# Mutations in an antibody Fv directed at the F-93 winged-helix domain-containing protein

The target is the F-93 winged-helix domain-containing protein, represented by this sequence: MKSNFLTNHALVIRAIYLHQGCNVNEALKYSGLAPNTFYKVKVELVEDGFVEEKEIQEGKIKKKKLYLTNKGKDVAQGLLCLMDALEKAGEAITEA

The starting Fv, with each chain numbered sequentially (H: for heavy, L: for light, no prefix for the target), is: VH: QVQLQESGPGLVKPSETLSLTCTVSGFSVSKNYWHWVRQAPGKGLEWLGVIYSDGNTYYNTPFTSRLTISVDTSKNQFSLKLSSVTAADTAVYYCARSFLGDLRHWGQGTLVTVSS VL: EIVLTQSPDFQSVTPKEKVTITCRASQSTGNAVHWYQQKPDQSPKLLIKHTSNLASGIPSRFSGSGSGTDFTLTINSLEAEDAATYYCQQQVKHIITFGQGTKLEIK

A model of the two together, with the target as the first chain:
């Protein structure tokens, strides 16, 4: 059962906030979203300036790493406050 | 309200296995992240490891060969086993719950002494 | 591996003074730092979460700030009950690291 208090965009921002520098597959896993939904949301978050993708050379392979921008971090702070309030109210919450 | 309480033998002989249990009340152990942290007398906090709700474990590097953290959902408990102990493993052992990366709930701690 | 180095290790302070404790990470991760208070013979207690957010029930004289590698805990007007050891903490790639601790005593 999915939490009704968090939008799909919030779930992706939270996943990246807690795991900055994670790769795309890790962010997908931590978001709890279906792949098609996740990729659509990620594109929107990058386009709107909440998430930054960086290509990092690791040995001979280039890997994409995900970071929150300052704008994304501001949203994450609001999410932390919401998550705290939900925990205190005893609500079930999807975890990252 | 979430409460955690450590239990187990307070005295363990060198080379044996230290075994502790954390009993959780007010929250399901099948959710969130469950940690063991220890503190040698007069020393700072040392993180041992964590078990995630999906069953994955992550251990602090010095303990990877000796440490096992597990969950018993039927009893709402999680456990620590530390093998091949020495006097250096004498410490107060804490269980803790994290949410969003901070350790917001702690047990009272239990002293385990490793001595002949 | 991240190392958190606190400064100072020990400080003897007069009530009502402003106290600042620093926590320096060995590298910048982008992740938040959390602060704990531990009084003698007690469990640690969460003070500040996510660098600057007060934990539930913590007095407003406590505050936190920082980014990158440099983080601070501030007590704006020290009270006698604040005598304790303070720890910073960060989680990176599932691994938790604590600073070595800062002990505050009342003069």
């Amino acid at each position: 059962m999915k939490s009704n208090f968090l939008t799909n965009h919030a779930l992706v921002i939270r996943a990246i906030y807690l795991h900055q520098g994670c790769n795309v597959n890790e962010a997908l896993k931590y978001s709890g979203l279906a792949p098609n939904t996740f990729y659509k949301v990620k594109v929107e978050l990058v386009e709107d300036g909440f998430v930054e993708e960086k290509e990092i050379q690791e040995g001979k392979i280039k890997k994409k790493k995900l970071y929150l921008t300052n704008k994304g971090k501001d949203v994450a702070q609001g999410l932390l406050c919401l998550m705290d309030a939900l925990e205190k109210a005893g609500e079930a919450i999807t975890e990252a | 309200q979430v409460q955690l309480q450590e239990s187990g033998p307070g005295l363990v002989k060198p080379s044996e296995t230290l075994s502790l249990t954390c009993t959780v009340s007010g929250f399901s152990v099948s959710k969130n992240y469950w940690h063991w942290v220890r503190q040698a007398p007069g020393k700072g906090l040392e993180w041992l490891g964590v078990i995630y709700s999906d069953g994955n474990t992550y251990y602090n590097t010095p303990f990877t060969s000796r440490l096992t953290i597990s969950v018993d959902t039927s009893k709402n408990q999680f456990s620590l086993k530390l093998s091949s102990v020495t006097a250096a493993d004498t410490a107060v052992y804490y269980c803790a719950r994290s949410f969003l990366g901070d350790l917001r709930h702690w047990g009272q701690g239990t002293l385990v002494t490793v001595s002949s | 591996e991240i190392v958190l180095t606190q400064s100072p290790d020990f400080q003897s302070v007069t009530p009502k003074e402003k106290v600042t404790i620093t926590c320096r990470a060995s590298q910048s991760t982008g992740n938040a730092v959390h602060w704990y208070q531990q009084k003698p013979d007690q469990s640690p207690k969460l003070l500040i979460k996510h660098t600057s957010n007060l934990a539930s029930g913590i007095p407003s004289r406590f505050s936190g700030s920082g980014s990158g590698t440099d983080f601070t805990l501030t007590i704006n007007s020290l009270e006698a009950e604040d005598a304790a050891t303070y720890y910073c903490q960060q989680q990176v790639k599932h691994i938790i690291t604590f600073g070595q601790g800062t002990k505050l005593e009342i003069k």

All structures and effects on binding described here are computed predictions, not measurements.

(1) With H:N56->D in CDR-H2, the Fv is expected to be a weaker binder than the starting design, which remains the incumbent. The asparagine only grazes target K29. An aspartate could in principle pair with that lysine, but the variant cannot be placed reliably on the target, so no contacts are available to explain the loss.

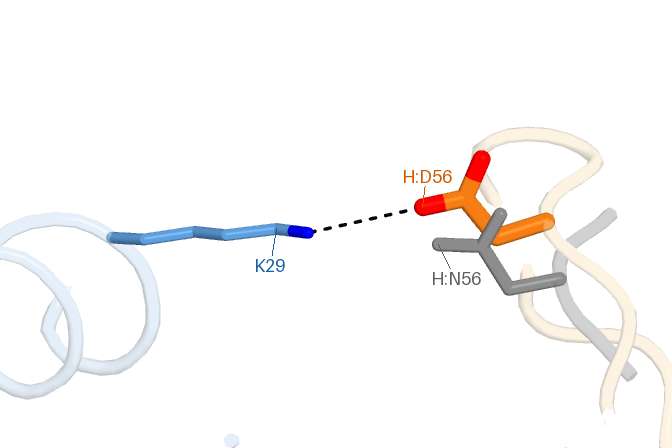
H:N56->D beside target K29, with the old side chain in gray, the new one in orange and target residues in blue, as in all close-ups. The close-ups each come from a single predicted structure, whose polar contacts are dashed; only those that persist from model to model count as bonds in the text.

(2) The CDR-L2 mutation L:N53->T is expected to give a weaker binder. The asparagine forms a hydrogen bond with target Q77, whereas the threonine variant has no dependable bound structure. Threonine is also polar, but its shorter, branched side chain may fail to reach the glutamine.

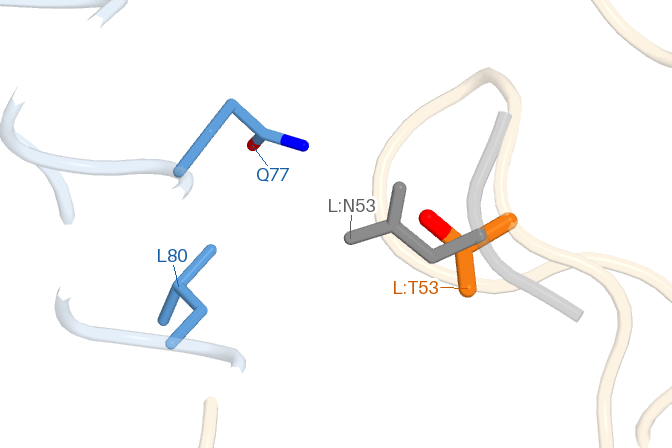
L:N53->T with target Q77 and L80.

(3) The variant L:G30->E, in CDR-L1, is expected to be a stronger binder and becomes the incumbent. Glycine offers only a backbone hydrogen bond to target Q20. Glutamate keeps that bond, rests against Q20 and Y67, and forms a salt bridge with K73. Elsewhere, the backbone of H:L100 gains a hydrogen bond to E95. The benefit plausibly comes from filling unused space with a side chain whose charge complements the nearby lysine.

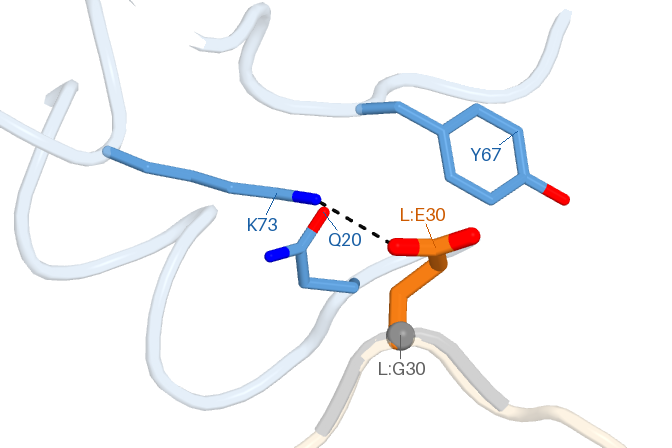
L:G30->E among target Q20, Y67 and K73.

(4) A weaker binder is expected from the framework mutation L:K49->R. Lysine and arginine both form a salt bridge with target D84, so the local contacts do not explain the difference. L:K93 also comes close to the similarly charged K65, although the cost of that approach, if any, is unclear.

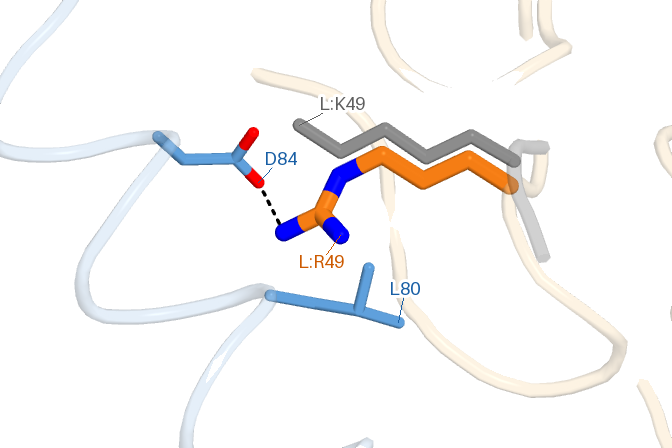
L:K49->R near target L80 and D84.

(5) H:F99->V, in CDR-H3, is expected to make the Fv a weaker binder. The phenylalanine ring lies across target M83, E87 and E95, while valine contacts I93 instead. The backbone bond from H:L100 to E95 disappears, and L:K93 again approaches K65. Valine is hydrophobic but probably too small to cover the same surface.

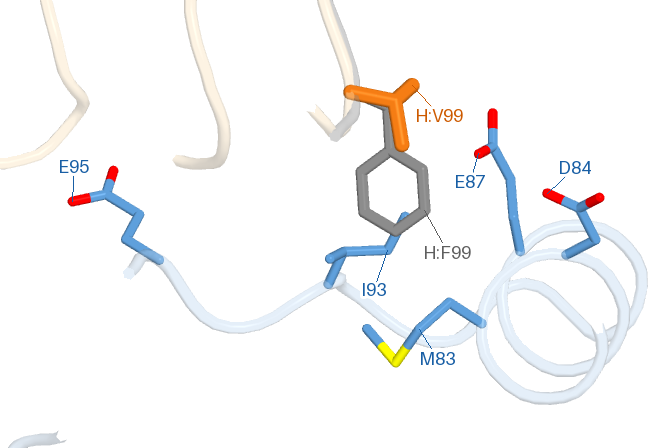
H:F99->V with target M83, E87, I93 and E95.

(6) The double variant H:F99->H/L:S56->R is expected to be a weaker binder. Like valine, histidine trades the contacts with M83, E87 and E95 for I93, and both H:Y33 and H:L100 lose interactions with E95. In CDR-L2, the arginine leans on target K88, which serine scarcely reaches, and H:D54 gains a salt bridge to K29. The two mutations cannot be separated, but the resemblance to variant 5 suggests that losing phenylalanine contributes.

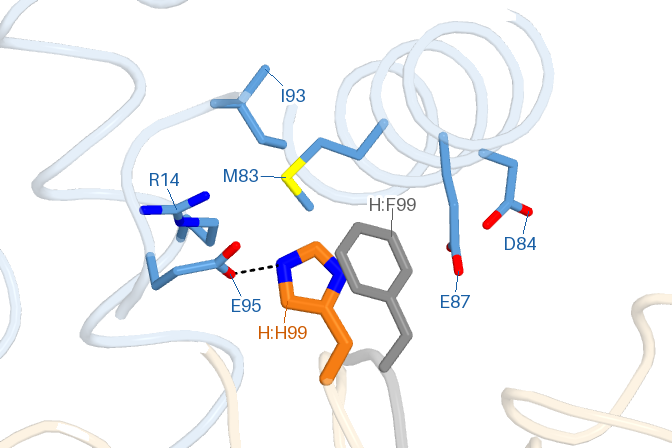
H:F99->H with target residues including M83, E87, I93 and E95.

(7) With H:D54->W in CDR-H2, the Fv is expected to be a much weaker binder. The aspartate has no persistent target contact in the incumbent, and the variant yields no trustworthy complex, so contacts leave the result unexplained. A bulky indole may crowd the interface, or the aspartate may help shape the loop.

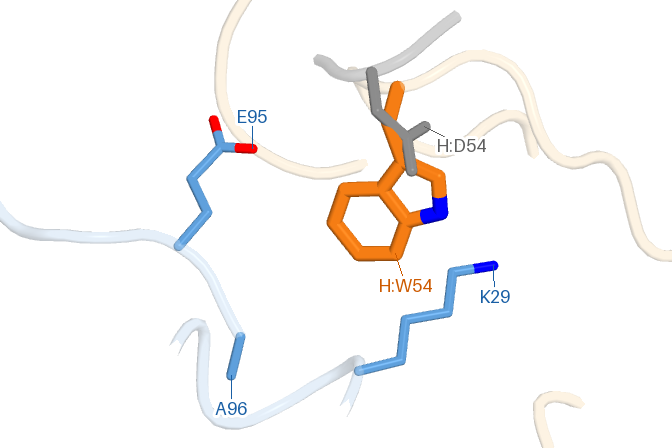
H:D54->W near target K29, E95 and A96.

(8) H:Y33->F/H:D54->Q is expected to produce a much weaker binder. In CDR-H1, the tyrosine sits against target E95 and hydrogen-bonds to the backbone of A96. Phenylalanine lacks its hydroxyl, and glutamine removes the charge at H:D54, which has no steady partner. The bound arrangement of this variant is uncertain, and either mutation could be responsible.

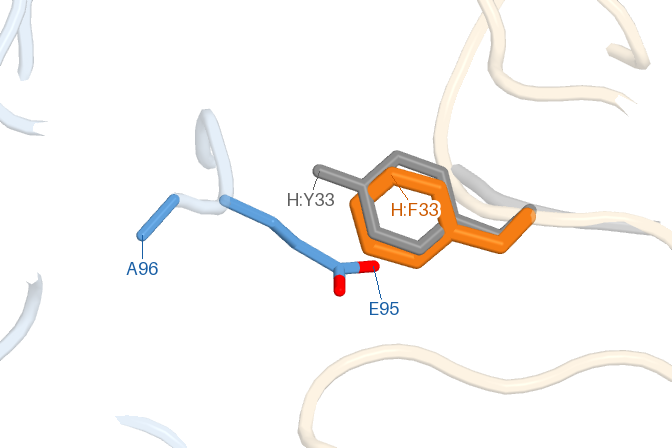
H:Y33->F with target E95 and A96, the variant superimposed on the earlier design's pose.

(9) A much weaker binder is expected from H:R104->Y in CDR-H3. The arginine forms salt bridges with D84 and E87, roughly a turn apart on a target helix, and the tyrosine variant finds no convincing placement. A neutral ring cannot balance these carboxylates, which suggests that positive charge here helps anchor the Fv.

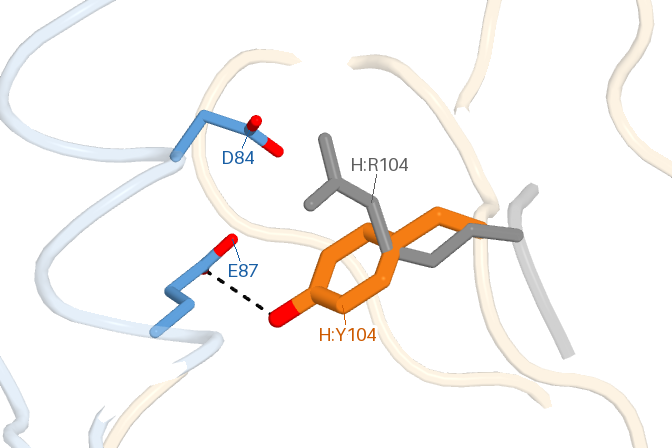
H:R104->Y beside target D84 and E87.

(10) The variant H:N32->Y/H:L100->I is expected to be a much weaker binder. In the incumbent, H:N32 of CDR-H1 hydrogen-bonds to E95, while H:L100 of CDR-H3 nestles against target L18 and M83 and bonds to E95 through its backbone. No reliable complex emerges for the variant. Tyrosine's bulk or isoleucine's different branching could disturb this region, but their effects are not separated.

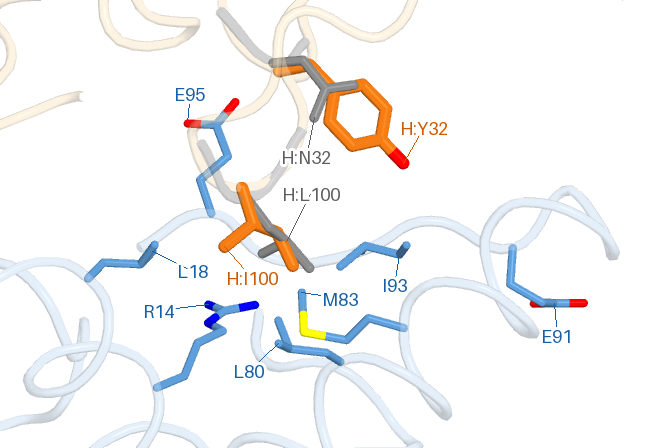
H:N32->Y/H:L100->I with target residues including L18, L80, M83 and E95.

(11) Together, L:K49->S/L:H50->L are expected to give a much weaker binder. Serine hardly reaches D84, so the lysine's salt bridge is lost. In CDR-L2, leucine retains the histidine's contact with target L80 but neither its hydrogen bond nor its packing with Y17. The Fv shifts, bringing H:Y33 and H:Y52 onto target H19, while H:Y33 and H:F99 lose packing with E95 and H:L100 leaves L18. The original pair probably helps set the orientation of the whole Fv.

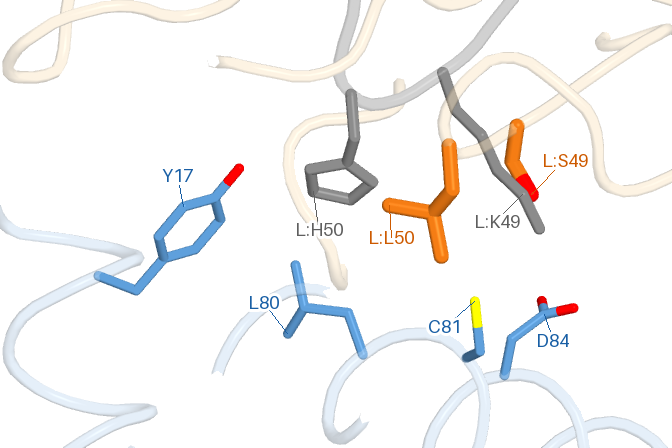
L:K49->S/L:H50->L with target Y17, L80, C81 and D84.

(12) With H:N56->D/H:G101->N, the Fv is expected to be a stronger binder, and both mutations join L:G30->E in the incumbent. Neither original residue has a lasting target contact. The aspartate now forms a salt bridge with K29, and the CDR-H3 asparagine lies against target L18 and hydrogen-bonds to its backbone. H:Y33 gains a bond to the E95 backbone and L:N31 meets Q20, although L:E30 loses its backbone bond to Q20 and L:K93 nears K65. Since H:N56->D alone is unfavorable in the starting design, its value may depend on context, or the asparagine may outweigh it. No variant isolates H:G101->N.

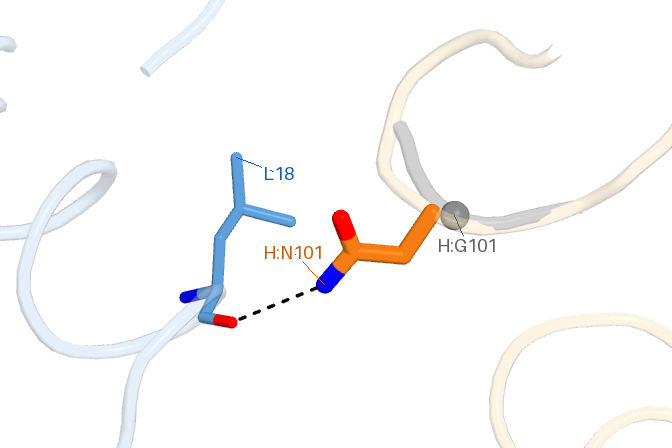
H:G101->N beside target L18.

(13) H:F99->P is expected to yield a weaker binder. Phenylalanine spans M83, E87, I93 and E95 in this incumbent, whereas proline merely brushes E87. H:Y33 loses its hold on E95, and H:L100 exchanges target L80 for R14. A restored bond from L:E30 to Q20 and a contact between L:H94 and target H19 apparently do not make up for the missing ring.

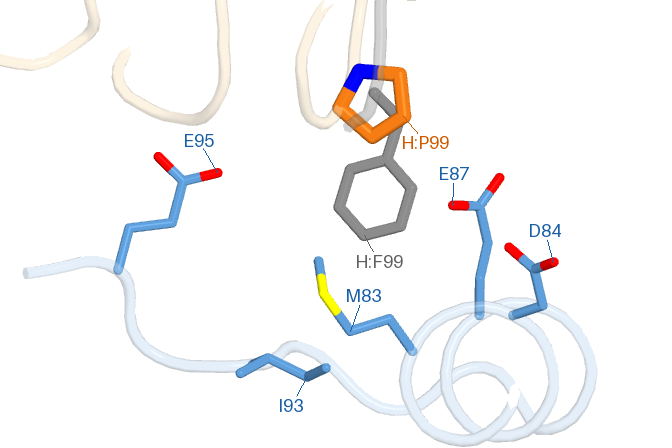
H:F99->P with target M83, E87, I93 and E95.

(14) The variant H:Y33->P/L:H50->P is expected to be a much weaker binder. It removes the tyrosine that bonds to the backbone of E95 and A96, along with the histidine that engages target Y17 and L80, and its position on the target is unresolved. Proline cannot donate hydrogen bonds and restricts the backbone, so either loop may suffer in both chemistry and shape.

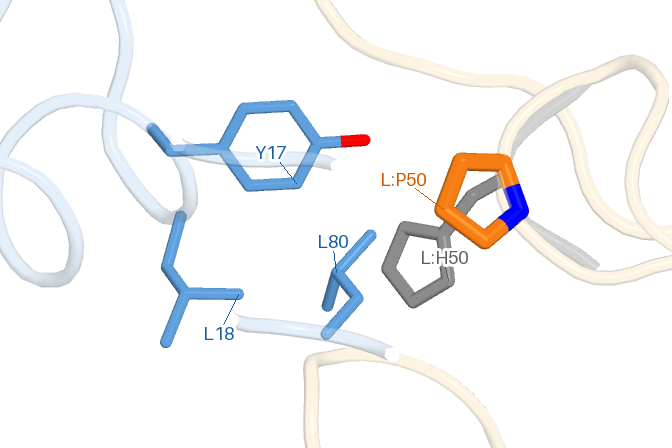
L:H50->P near target Y17, L18 and L80.

(15) A stronger binder is expected from H:Y33->H, which is carried into the incumbent. Histidine stays against E95 but gives up the tyrosine's hydrogen bonds to the backbone of E95 and A96, and H:N32 also loses its bond to E95. These contacts do not account for the gain. The smaller ring may fit better beside the end of the target chain, and the lost bonds appear dispensable here.

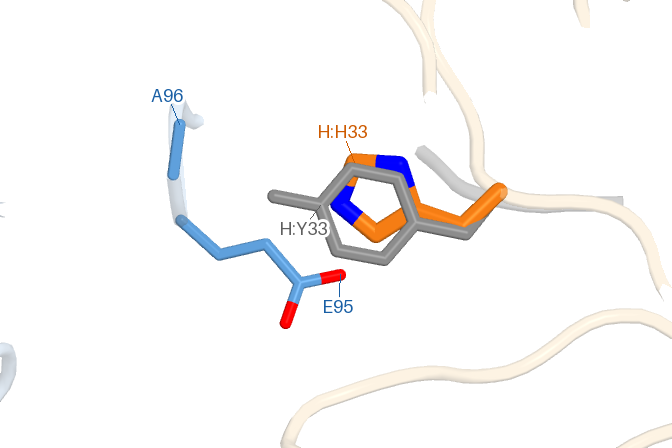
H:Y33->H beside target E95 and A96.

(16) With H:L100->E, the Fv is expected to be a comparable binder, and the incumbent keeps its leucine. Glutamate preserves the contacts with target L80 and M83 and the backbone bond to E95. It leaves L18, settles against R14 with a salt bridge, and comes near the negatively charged D84. The new attraction may roughly cancel the repulsion and the lost hydrophobic contact.

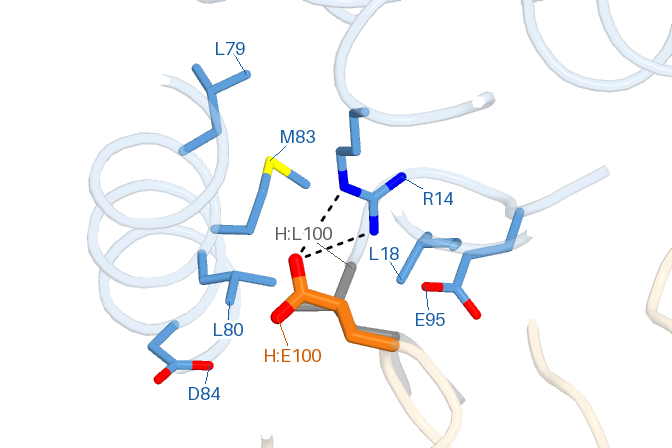
H:L100->E among target R14, L18, L80, M83, D84 and E95.

(17) H:L100->Y/L:T29->I is expected to be a much weaker binder. Tyrosine retains the leucine's contacts, hydrogen-bonds to R14 and presses against R14 and E95. However, H:F99 loses I93 and H:N101 loses its packing with target L18. In CDR-L1, threonine's faint contacts with Q20 and Y67 give way to no steady contact for isoleucine. The larger ring may displace its neighbors, but the light-chain mutation could also be responsible, and the contacts do not readily explain so large a loss.

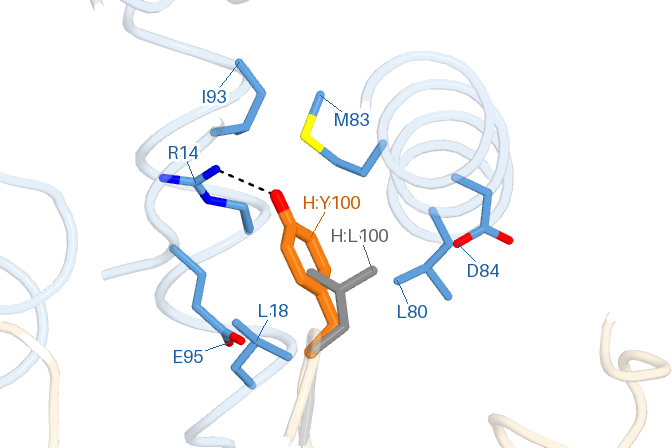
H:L100->Y among target R14, L18, L80, M83, I93 and E95.

The best design overall is variant 15, which carries H:Y33->H/H:N56->D/H:G101->N/L:G30->E and is expected to be a much stronger binder than the starting Fv. Its interface is predicted with confidence, and its sequence is: VH: QVQLQESGPGLVKPSETLSLTCTVSGFSVSKNHWHWVRQAPGKGLEWLGVIYSDGDTYYNTPFTSRLTISVDTSKNQFSLKLSSVTAADTAVYYCARSFLNDLRHWGQGTLVTVSS VL: EIVLTQSPDFQSVTPKEKVTITCRASQSTENAVHWYQQKPDQSPKLLIKHTSNLASGIPSRFSGSGSGTDFTLTINSLEAEDAATYYCQQQVKHIITFGQGTKLEIK

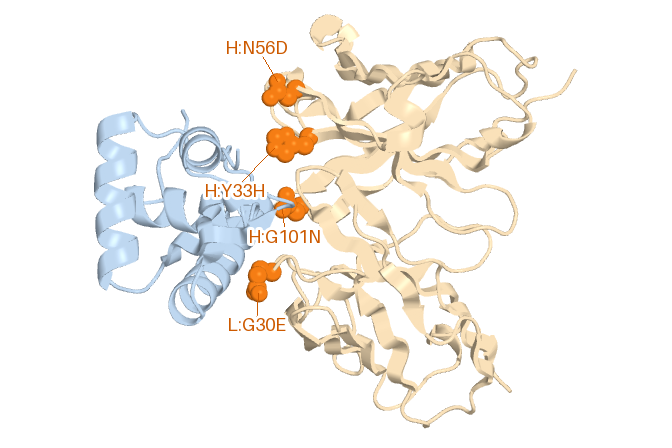
The final complex, with the target in pale blue, the binder in pale orange and the side chains that differ from the start as orange spheres.

Against this target, the predictions favor a binder that matches charge patch by patch. The acidic helix face at D84 and E87 is met by H:R97, H:R104 and L:K49, with lysine preferred to arginine at the last. Target lysines are met by acids: L:E30 pairs with K73, and H:D56 with K29, although the latter is favored only in a design that also carries H:N101.

For packing, the predictions favor phenylalanine at H:99 across M83, E87, I93 and E95. H:100 suits a medium-sized side chain against target L80 and M83, either leucine or a glutamate that reaches R14. Polar residues complete the modelled interface, with L:H50 at Y17, L:N53 at Q77, L:H94 at Y30, and H:N101 and L:N31 at the backbone of target L18 and Q20, respectively. Beside E95, histidine is preferred to tyrosine at H:33.

The predictions disfavor smaller residues at H:99, tyrosine in place of H:R104, threonine at L:53, and tryptophan at H:54, even though the aspartate there has no steady contact. Replacing L:H50 also looks risky, though that evidence comes only from double mutations. Above all, they caution against adding contacts at the expense of the phenylalanine packing or the salt bridges to the acidic helix.